# A minibinder for biotin carboxyl carrier protein

The surface covered by this binder consisted of a proline-containing loop and neighbouring strands and turns, with both aromatic and charged side chains. It belonged to the biotin carboxyl carrier protein of acetyl-CoA carboxylase from a Planctomycetota bacterium.

Target sequence: MDEGGLTELHYAQGETEVRLSRQNKMPVVHSVAAPAAPVAAAAPPPDVVEDDNALYFTSPMVGTYYSKPNPESDSYVKVGDSVSGDDVICILEAMKVFNEIHAEFSGTIVEILVADGDTVEYGQNMFKYQA

Starting binder, 94 residues: SRRRRRLRRIIRMEQRLLRRLRREGASDREIMRRIIRLLEREMPELFRNGDLREYKERFEKIVKQAKRGKISLKRFERRINFLFWYIWIFLARQ

Backbone model:
């Protein structure tokens, strides 16, 4: 009997994932510049080219981050991995309910900004990736 | 702790069995049957103190549904993995 797929699919289509995906799709060109010296036109390249290829996956909920399916497994993702929108990339736990979190994006993980056991807030950057 | 080390060992045994059975081409029903047998043998020692009663009850329910064919191997594995996390966190906070 294969009932797990229906429950998983329904849960994965939760409101939170949809809203966060839309937030993640609106990168603003004016993103933080930085420590560049003011008016350095002849010196370094403009700092407006910050991490312009870098995108962030943000947390869809308040919870506790776990990178892997159980305490002894390999992590769902590592830096350098390519992911697609259907991939489970982590678990978020809230009020003793564990949720598999899907990427909802396609790209390569550049940095993982959280560690097992960390509390995350709604909208907190969790993964840095490149499309 | 001793119980966390035991849980780690149980999880490793389960993962090794799962990998072997998949390599051998075992069906989902056979895999689930073999994993259940392993867990029914190994988990009771973790539950001996009584302080894991809620998790013991969850374990028994998951196994009962699996034996009745009510859940897939994929869902069984996920629910067991979440149970392992619940127990791990509980034991870490002792």
């Amino acid at each position: 009997m294969d009932e797990g797929g229906l429950t998983e699919l329904h849960y994965a289509q939760g409101e939170t994932e949809v809203r966060l995906s839309r937030q993640n799709k609106m990168p603003v060109v004016h993103s933080v510049a930085a420590p560049a010296a003011p008016v350095a036109a002849a010196a370094p390249p403009p700092d407006v080219v910050e991490d312009d290829n870098a995108l962030y996956f943000t947390s869809p909920m308040v919870g506790t981050y776990y990178s892997k399916p159980n305490p002894e497994s390999d992590s769902y993702v590592k830096v350098g991995d390519s992911v697609s929108g259907d991939d489970v990339i982590c678990i978020l736990e809230a009020m003793k309910v564990f949720n598999e979190i899907h990427a909802e994006f396609s790209g390569t993980i550049v940095e993982i900004l959280v560690a097992d056991g960390d509390t995350v807030e709604y909208g907190q950057n969790m993964f840095k990736y490149q499309a | 702790s001793r119980r966390r080390r035991r849980l780690r060992r149980i999880i490793r045994m389960e993962q090794r069995l799962l990998r072997r059975l998949r390599r051998e081409g075992a069906s989902d029903r056979e895999i689930m049957r073999r994993i259940i047998r392993l867990l029914e043998r190994e988990m009771p020692e973790l539950f001996r103190n009584g302080d894991l009663r809620e998790y013991k009850e969850r374990f028994e329910k998951i196994v009962k549904q699996a034996k009745r064919g009510k859940i897939s191997l994929k869902r069984f594995e996920r629910r067991i993995n979440f149970l392992f996390w619940y127990i791990w966190i509980f034991l870490a906070r002792q």

All structures and outcomes were computed predictions, and none was confirmed by experiment. Each candidate was made from the parent sequence, meaning the best design up to that point.

## Q15M and F82L

Binder Q15, in helix 1, hydrogen-bonded to target S73, while F82, in helix 4, rested against target I91 and F98. With both replacements present, the binder's hold was predicted to tighten, and they were carried forward.

The binder shifted, bringing M15 against target E72 and L82 against target E93, K96 and F98. The smaller leucine may have allowed a better seating, although neither replacement was tested alone.

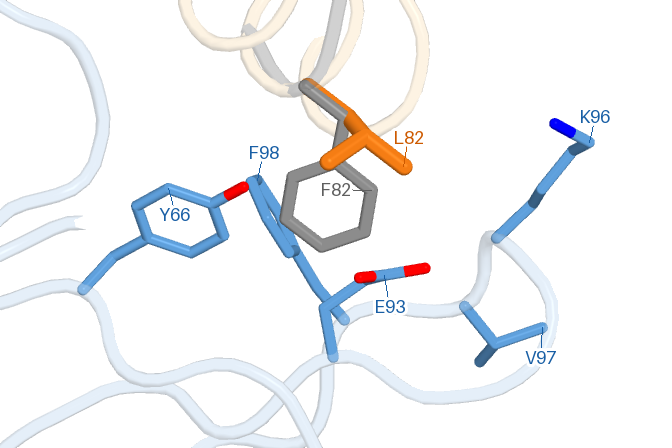
F82L near target E93, K96 and F98, with the old binder overlaid on the new pose (old side chain gray, new orange, target residues blue). Each close-up shows one of several predicted models, with close polar atoms joined by dashes; some don't hold up in repeat predictions, and the text doesn't count them.

## L82Y and F84W

Binder L82 lay against target E93, K96 and F98, and F84 grazed target N70 and P71. This candidate was predicted to underperform the parent sequence by a wide margin and was dropped.

Y82 kept only target F98, while W84 met target N70. Lost packing at position 82 may have outweighed a new salt bridge between binder E54 and target K96.

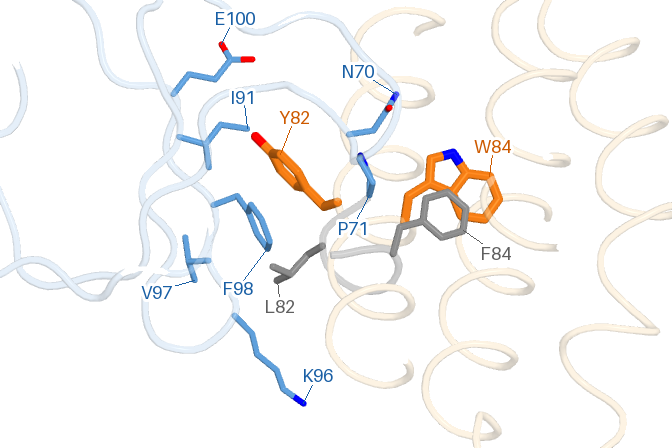
L82Y and F84W with target N70, P71, K96 and F98.

## Y86Q and W88Y

In helix 4, Y86 hydrogen-bonded to target E93 and W88 covered target P71. With these replacements in place, the modelled binder engaged the target better, and it became the parent sequence.

Q86 only brushed target Y66, and Y88 still covered target P71. Aromatic faces pair well with proline rings, and tyrosine apparently sufficed. The contacts did not explain the gain itself.

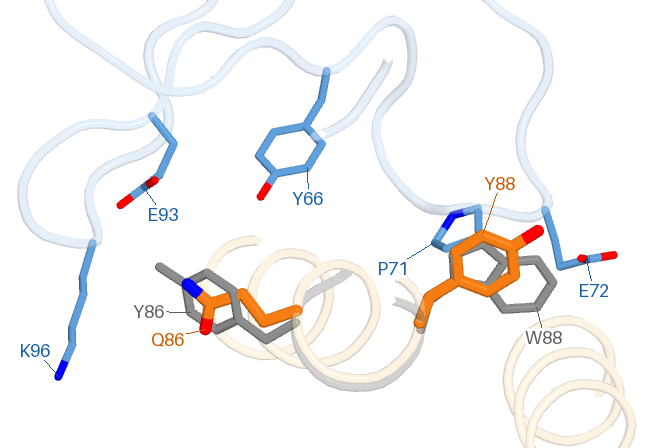
Y86Q and W88Y with target Y66, P71 and E93.

## R8M and M15L

Binder R8 and M15 both leaned on target E72, with R8 also forming a salt bridge. Relative to the parent sequence, predicted affinity was sharply lowered, and the candidate was discarded.

M8 touched target P71 and E72 but could not pair with a charge, and L15 scarcely reached the loop. Losing either the ion pair or the packing of M15 could have been responsible.

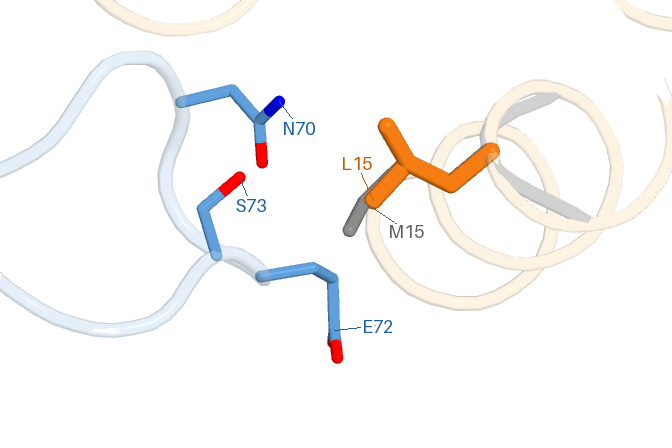
M15L near target N70, E72 and S73, with the old binder overlaid on the new pose.

## R8D and M15E

The same two binder residues, both partners of target E72, were made acidic. This variant lost much of its predicted affinity and was not kept.

It had no reliable placement from which to read contacts. Repulsion between the new carboxylates and target E72 was a plausible cause.

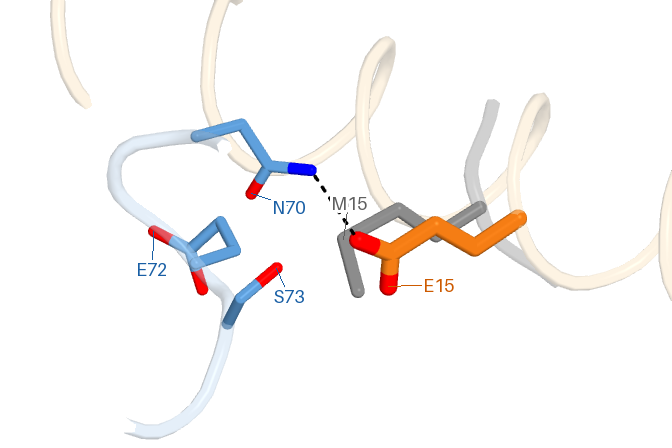
M15E with target N70, E72 and S73.

## R58I, W85Y, Q86L and I89L

Binder R58, in helix 3, lay against the similarly charged target K96. W85 nestled among target Y66, K68, N70, P71 and D116, hydrogen-bonding to the backbone of K68 and P69. Binder Q86 skimmed target Y66, and I89 skimmed target D116 and G117. In this variant, computed recognition was far poorer, so the parent sequence stayed.

The binder could not be positioned with confidence. Removal of the extensively engaged tryptophan was the leading suspect, but the other replacements could have contributed.

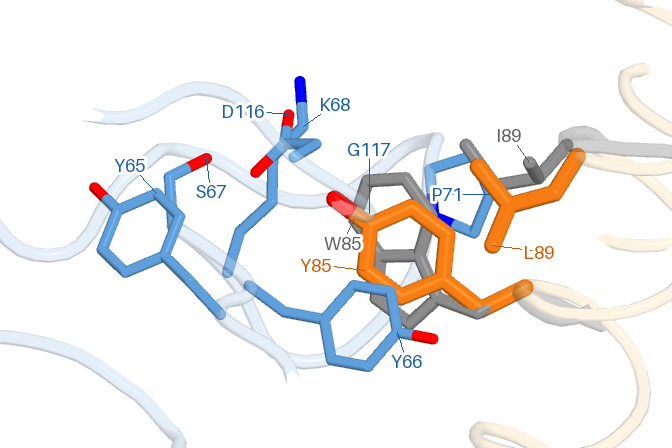
W85Y and I89L laid onto the earlier pose, near target Y66, K68, P71 and D116.

## E24A and I89F

Binder E24, in helix 1, had no lasting contact, and I89 only just reached target D116 and G117. Provided both replacements were present, the hold was expected to tighten, and both entered the parent sequence.

F89 settled against target Y66, D116 and G117, whereas A24 remained out of contact. The larger ring probably covered surface that isoleucine could not, helped by glycine's lack of a side chain, though its effect was not isolated.

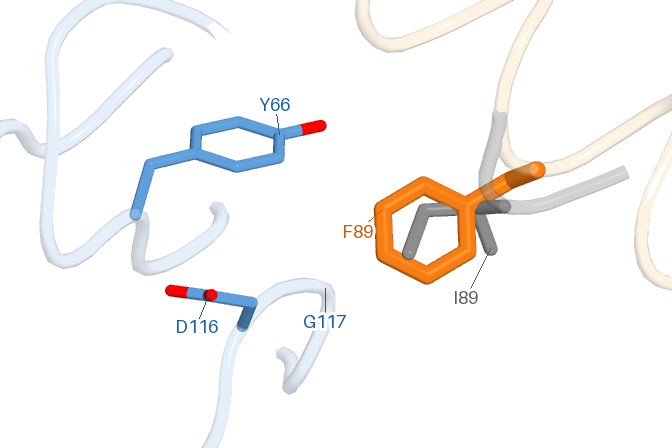
I89F with target Y66, D116 and G117.

## M13R, M15E, R58N and L82F

Binder M13 had no stable partner, M15 touched target E72, R58 sat near target K96, and L82 contacted target E93, K96 and F98. The candidate fell far short of the parent sequence in predicted binding and was set aside.

R13 and N58 made no steady contact, E15 hydrogen-bonded to target N70 and S73, and F82 kept leucine's partners. An acid near target E72, or extra bulk at binder position 82, may have cost more than the new hydrogen bonds returned.

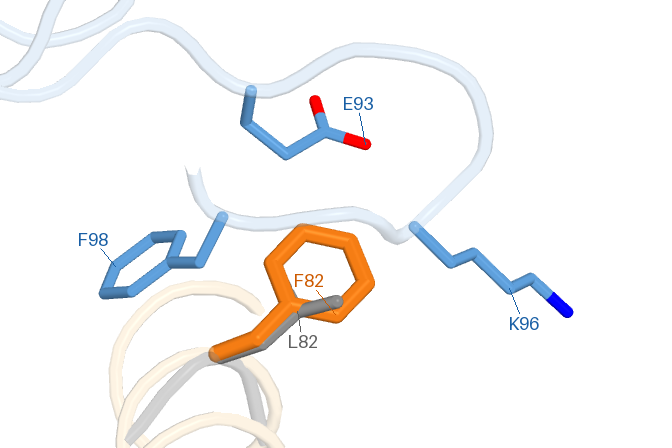
L82F near target E93, K96 and F98, with the old binder overlaid on the new pose.

## Y88M and F89Y

Binder Y88 rested on target P71, and F89 on target Y66, D116 and G117. With these replacements, predicted engagement was much worse, and neither was retained.

M88 still touched target P71, but without an aromatic face. Y89 moved to target E93, K96 and F98, hydrogen-bonding to E93. Its hydroxyl may have drawn the ring away from a more favorable site.

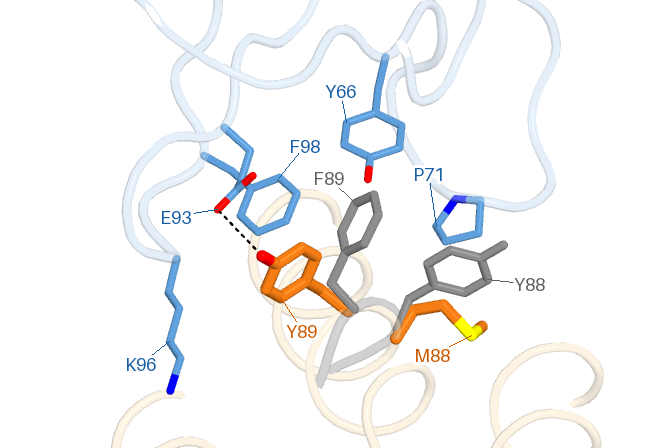
F89Y and Y88M near target Y66, P71 and E93, with the old binder overlaid on the new pose.

## R58Y and R78L

Binder R58 was close to target K96, while R78, in helix 4, lay on target F98 and formed a salt bridge with target E100. Computed affinity was neither clearly raised nor lowered, and the parent sequence remained.

Y58 grazed target K96, and L78 kept the contact with target F98. The salt bridge to target E100 therefore seemed dispensable. The one between binder R8 and target E72 also disappeared, suggesting that this ion pair was not essential either.

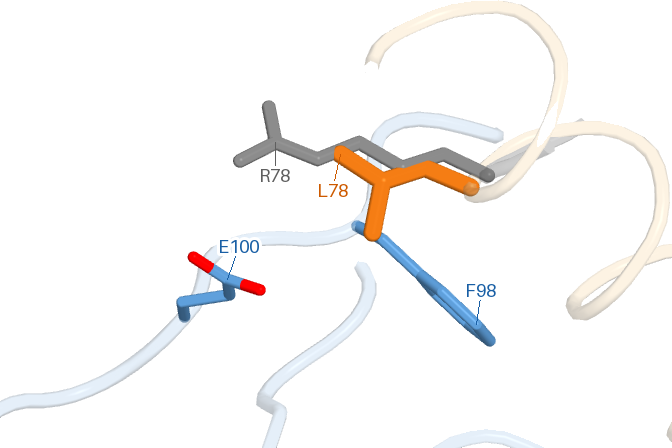
R78L with target F98 and E100.

## R8K and W85F

Binder R8 paired with target E72, and W85 lay along the target loop, hydrogen-bonded to its backbone at K68 and P69. This variant suffered a large loss of predicted affinity and was dropped.

F85 preserved broad packing but neither hydrogen bond, consistent with a role for tryptophan's indole NH. However, K8 touched target E72 without a salt bridge and binder M15 lost that contact, so the cause was not isolated.

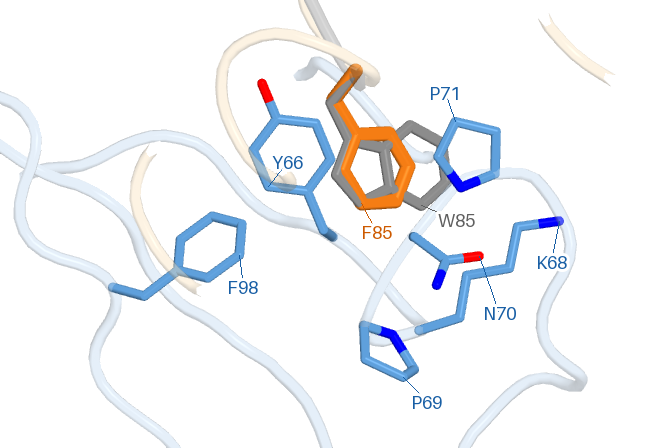
W85F near target Y66, K68, P69 and P71, with the old binder overlaid on the new pose.

## I11L and L82M

Binder I11, in helix 1, fitted against target N70, P71 and E72, and L82 against target E93, K96 and F98. Modelled recognition was much poorer in this variant, which was discarded.

L11 kept the same partners, but M82 retained only target F98. Since both replacements were hydrophobic, side-chain shape probably mattered.

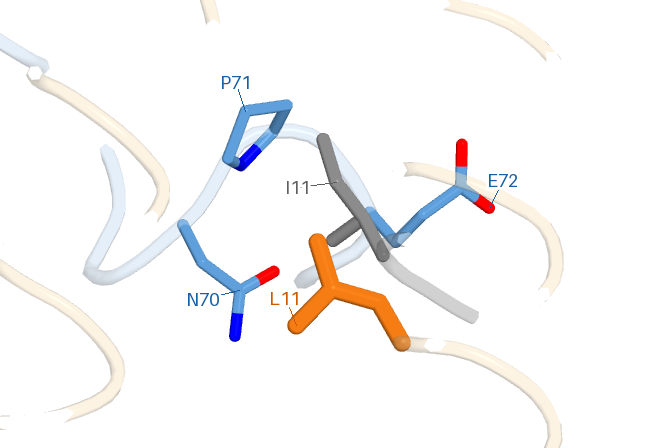
I11L with target N70, P71 and E72.

## L82V and F89D

Binder L82 spanned target E93, K96 and F98, while F89 covered target Y66, D116 and G117. With this pair present, the hold was predicted to loosen greatly, and the parent sequence stood.

The shorter V82 reached only target F98. D89 hydrogen-bonded to target Y66 but gave up the ring's packing, and its charge may have been unwelcome near target D116.

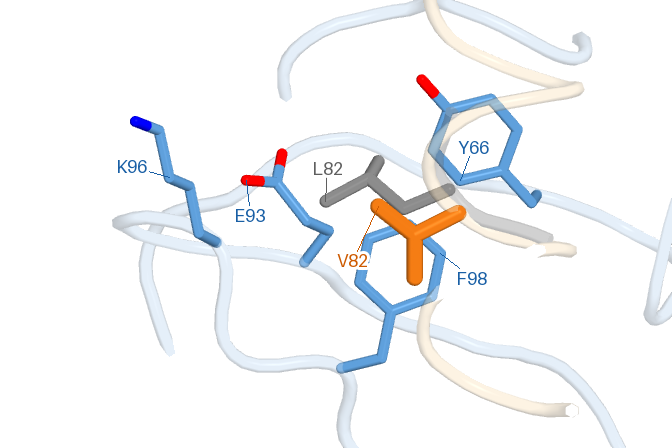
L82V with target E93, K96 and F98.

## L7H, E14S, R58Q and A92K

Binder L7 and E14 in helix 1, and A92 in helix 4, had no persistent contacts. R58 held a positive charge near target K96. This candidate was predicted to outbind the parent sequence, and all four replacements were carried forward.

The neutral Q58 lightly touched target K96, and the others stayed off the interface. Relief of repulsion was possible, but the R58Y candidate had also removed that charge without a gain, so the explanation remained uncertain.

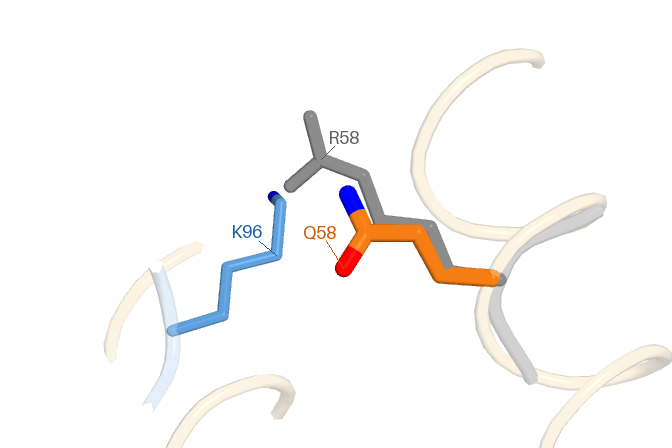
R58Q beside target K96.

## Q58D and F84Y

Binder Q58 brushed target K96, and F84 leaned on target N70. With both replaced, the target was engaged about as well in the prediction, and the parent sequence was kept.

D58 formed a salt bridge with target K96, and Y84 stayed on target N70. Exposed ion pairs often return little once the cost of displacing water is paid, which may have applied here.

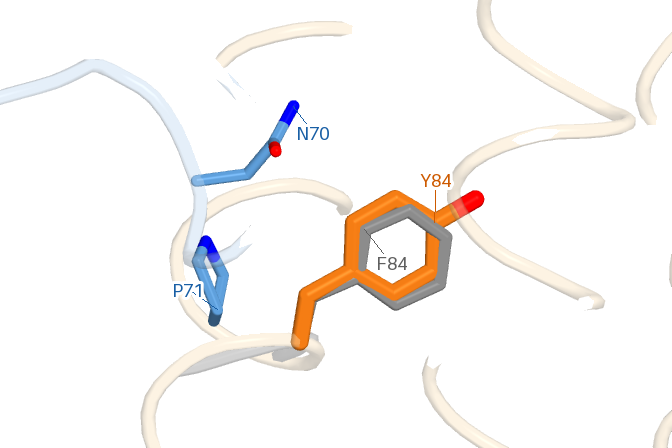
F84Y with target N70 and P71.

## I11S and Y88Q

Binder I11 and Y88 both contacted target P71, with I11 also meeting target N70 and E72. Relative to the parent sequence, expected affinity was greatly lowered, and the pair was not adopted.

No dependable pose emerged. The two polar replacements probably removed the hydrophobic cover around the target proline.

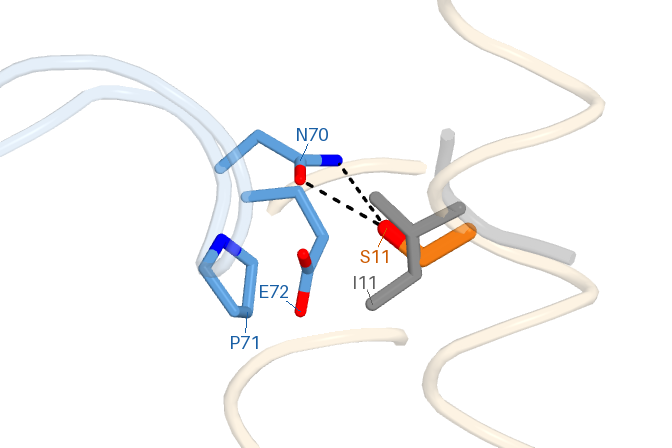
I11S with target N70, P71 and E72.

## H7F and F89I

Binder H7 lacked a steady contact, and F89 lay on target D116 and G117. The variant lost a great deal of computed affinity and was rejected.

F7 stayed off the interface, but the binder shifted: I89 met target F98, and L82 left target E93 and K96. Together with the earlier I89F candidate, this suggested that phenylalanine helped to seat helix 4.

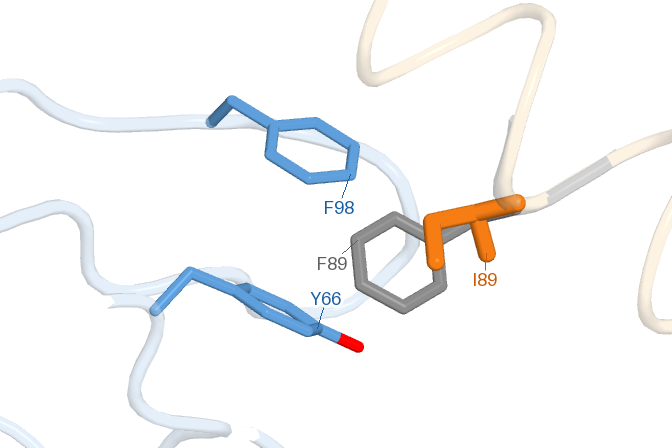
F89I near target Y66 and F98, with the old binder overlaid on the new pose.

## The resulting design and what the predictions favored

The best design carried L7H, E14S, Q15M, E24A, R58Q, F82L, Y86Q, W88Y, I89F and A92K. It was predicted to bind far better than the start, with a confidently modelled interface.

Final sequence: SRRRRRHRRIIRMSMRLLRRLRRAGASDREIMRRIIRLLEREMPELFRNGDLREYKEQFEKIVKQAKRGKISLKRFERRINLLFWQIYFFLKRQ

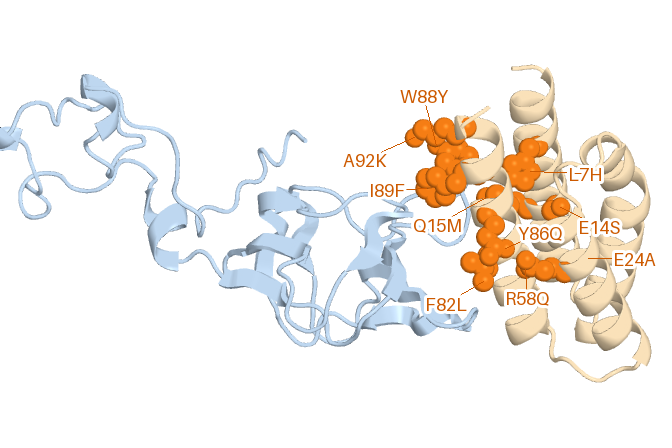
The final complex, with the target pale blue, the binder pale orange, and side chains that differ from the start as orange spheres.

Helices 1 and 4 carried the interface. Because replacements always came in groups, the preference at each position was an inference.

Along the target loop, the predictions favored tryptophan at binder position 85, combining broad packing with hydrogen bonds to the backbone of target K68 and P69. They favored enclosing target P71 with binder I11 and an aromatic residue at 88, and meeting target E72 with binder R8 and M15. Binder R12, which paired with target E72, and N81, which hydrogen-bonded to target N70, were never varied.

Beyond that loop, they favored leucine at binder position 82, against target E93, K96 and F98, and phenylalanine at 89, over target D116 and G117. Binder positions 58 and 78 appeared more tolerant, and 84 accepted tyrosine.

The predictions disfavored acids facing target E72, polar replacements around target P71, smaller rings at binder position 85, and departures from binder L82 or F89. A new hydrogen bond or salt bridge did not rescue candidates that gave up this packing.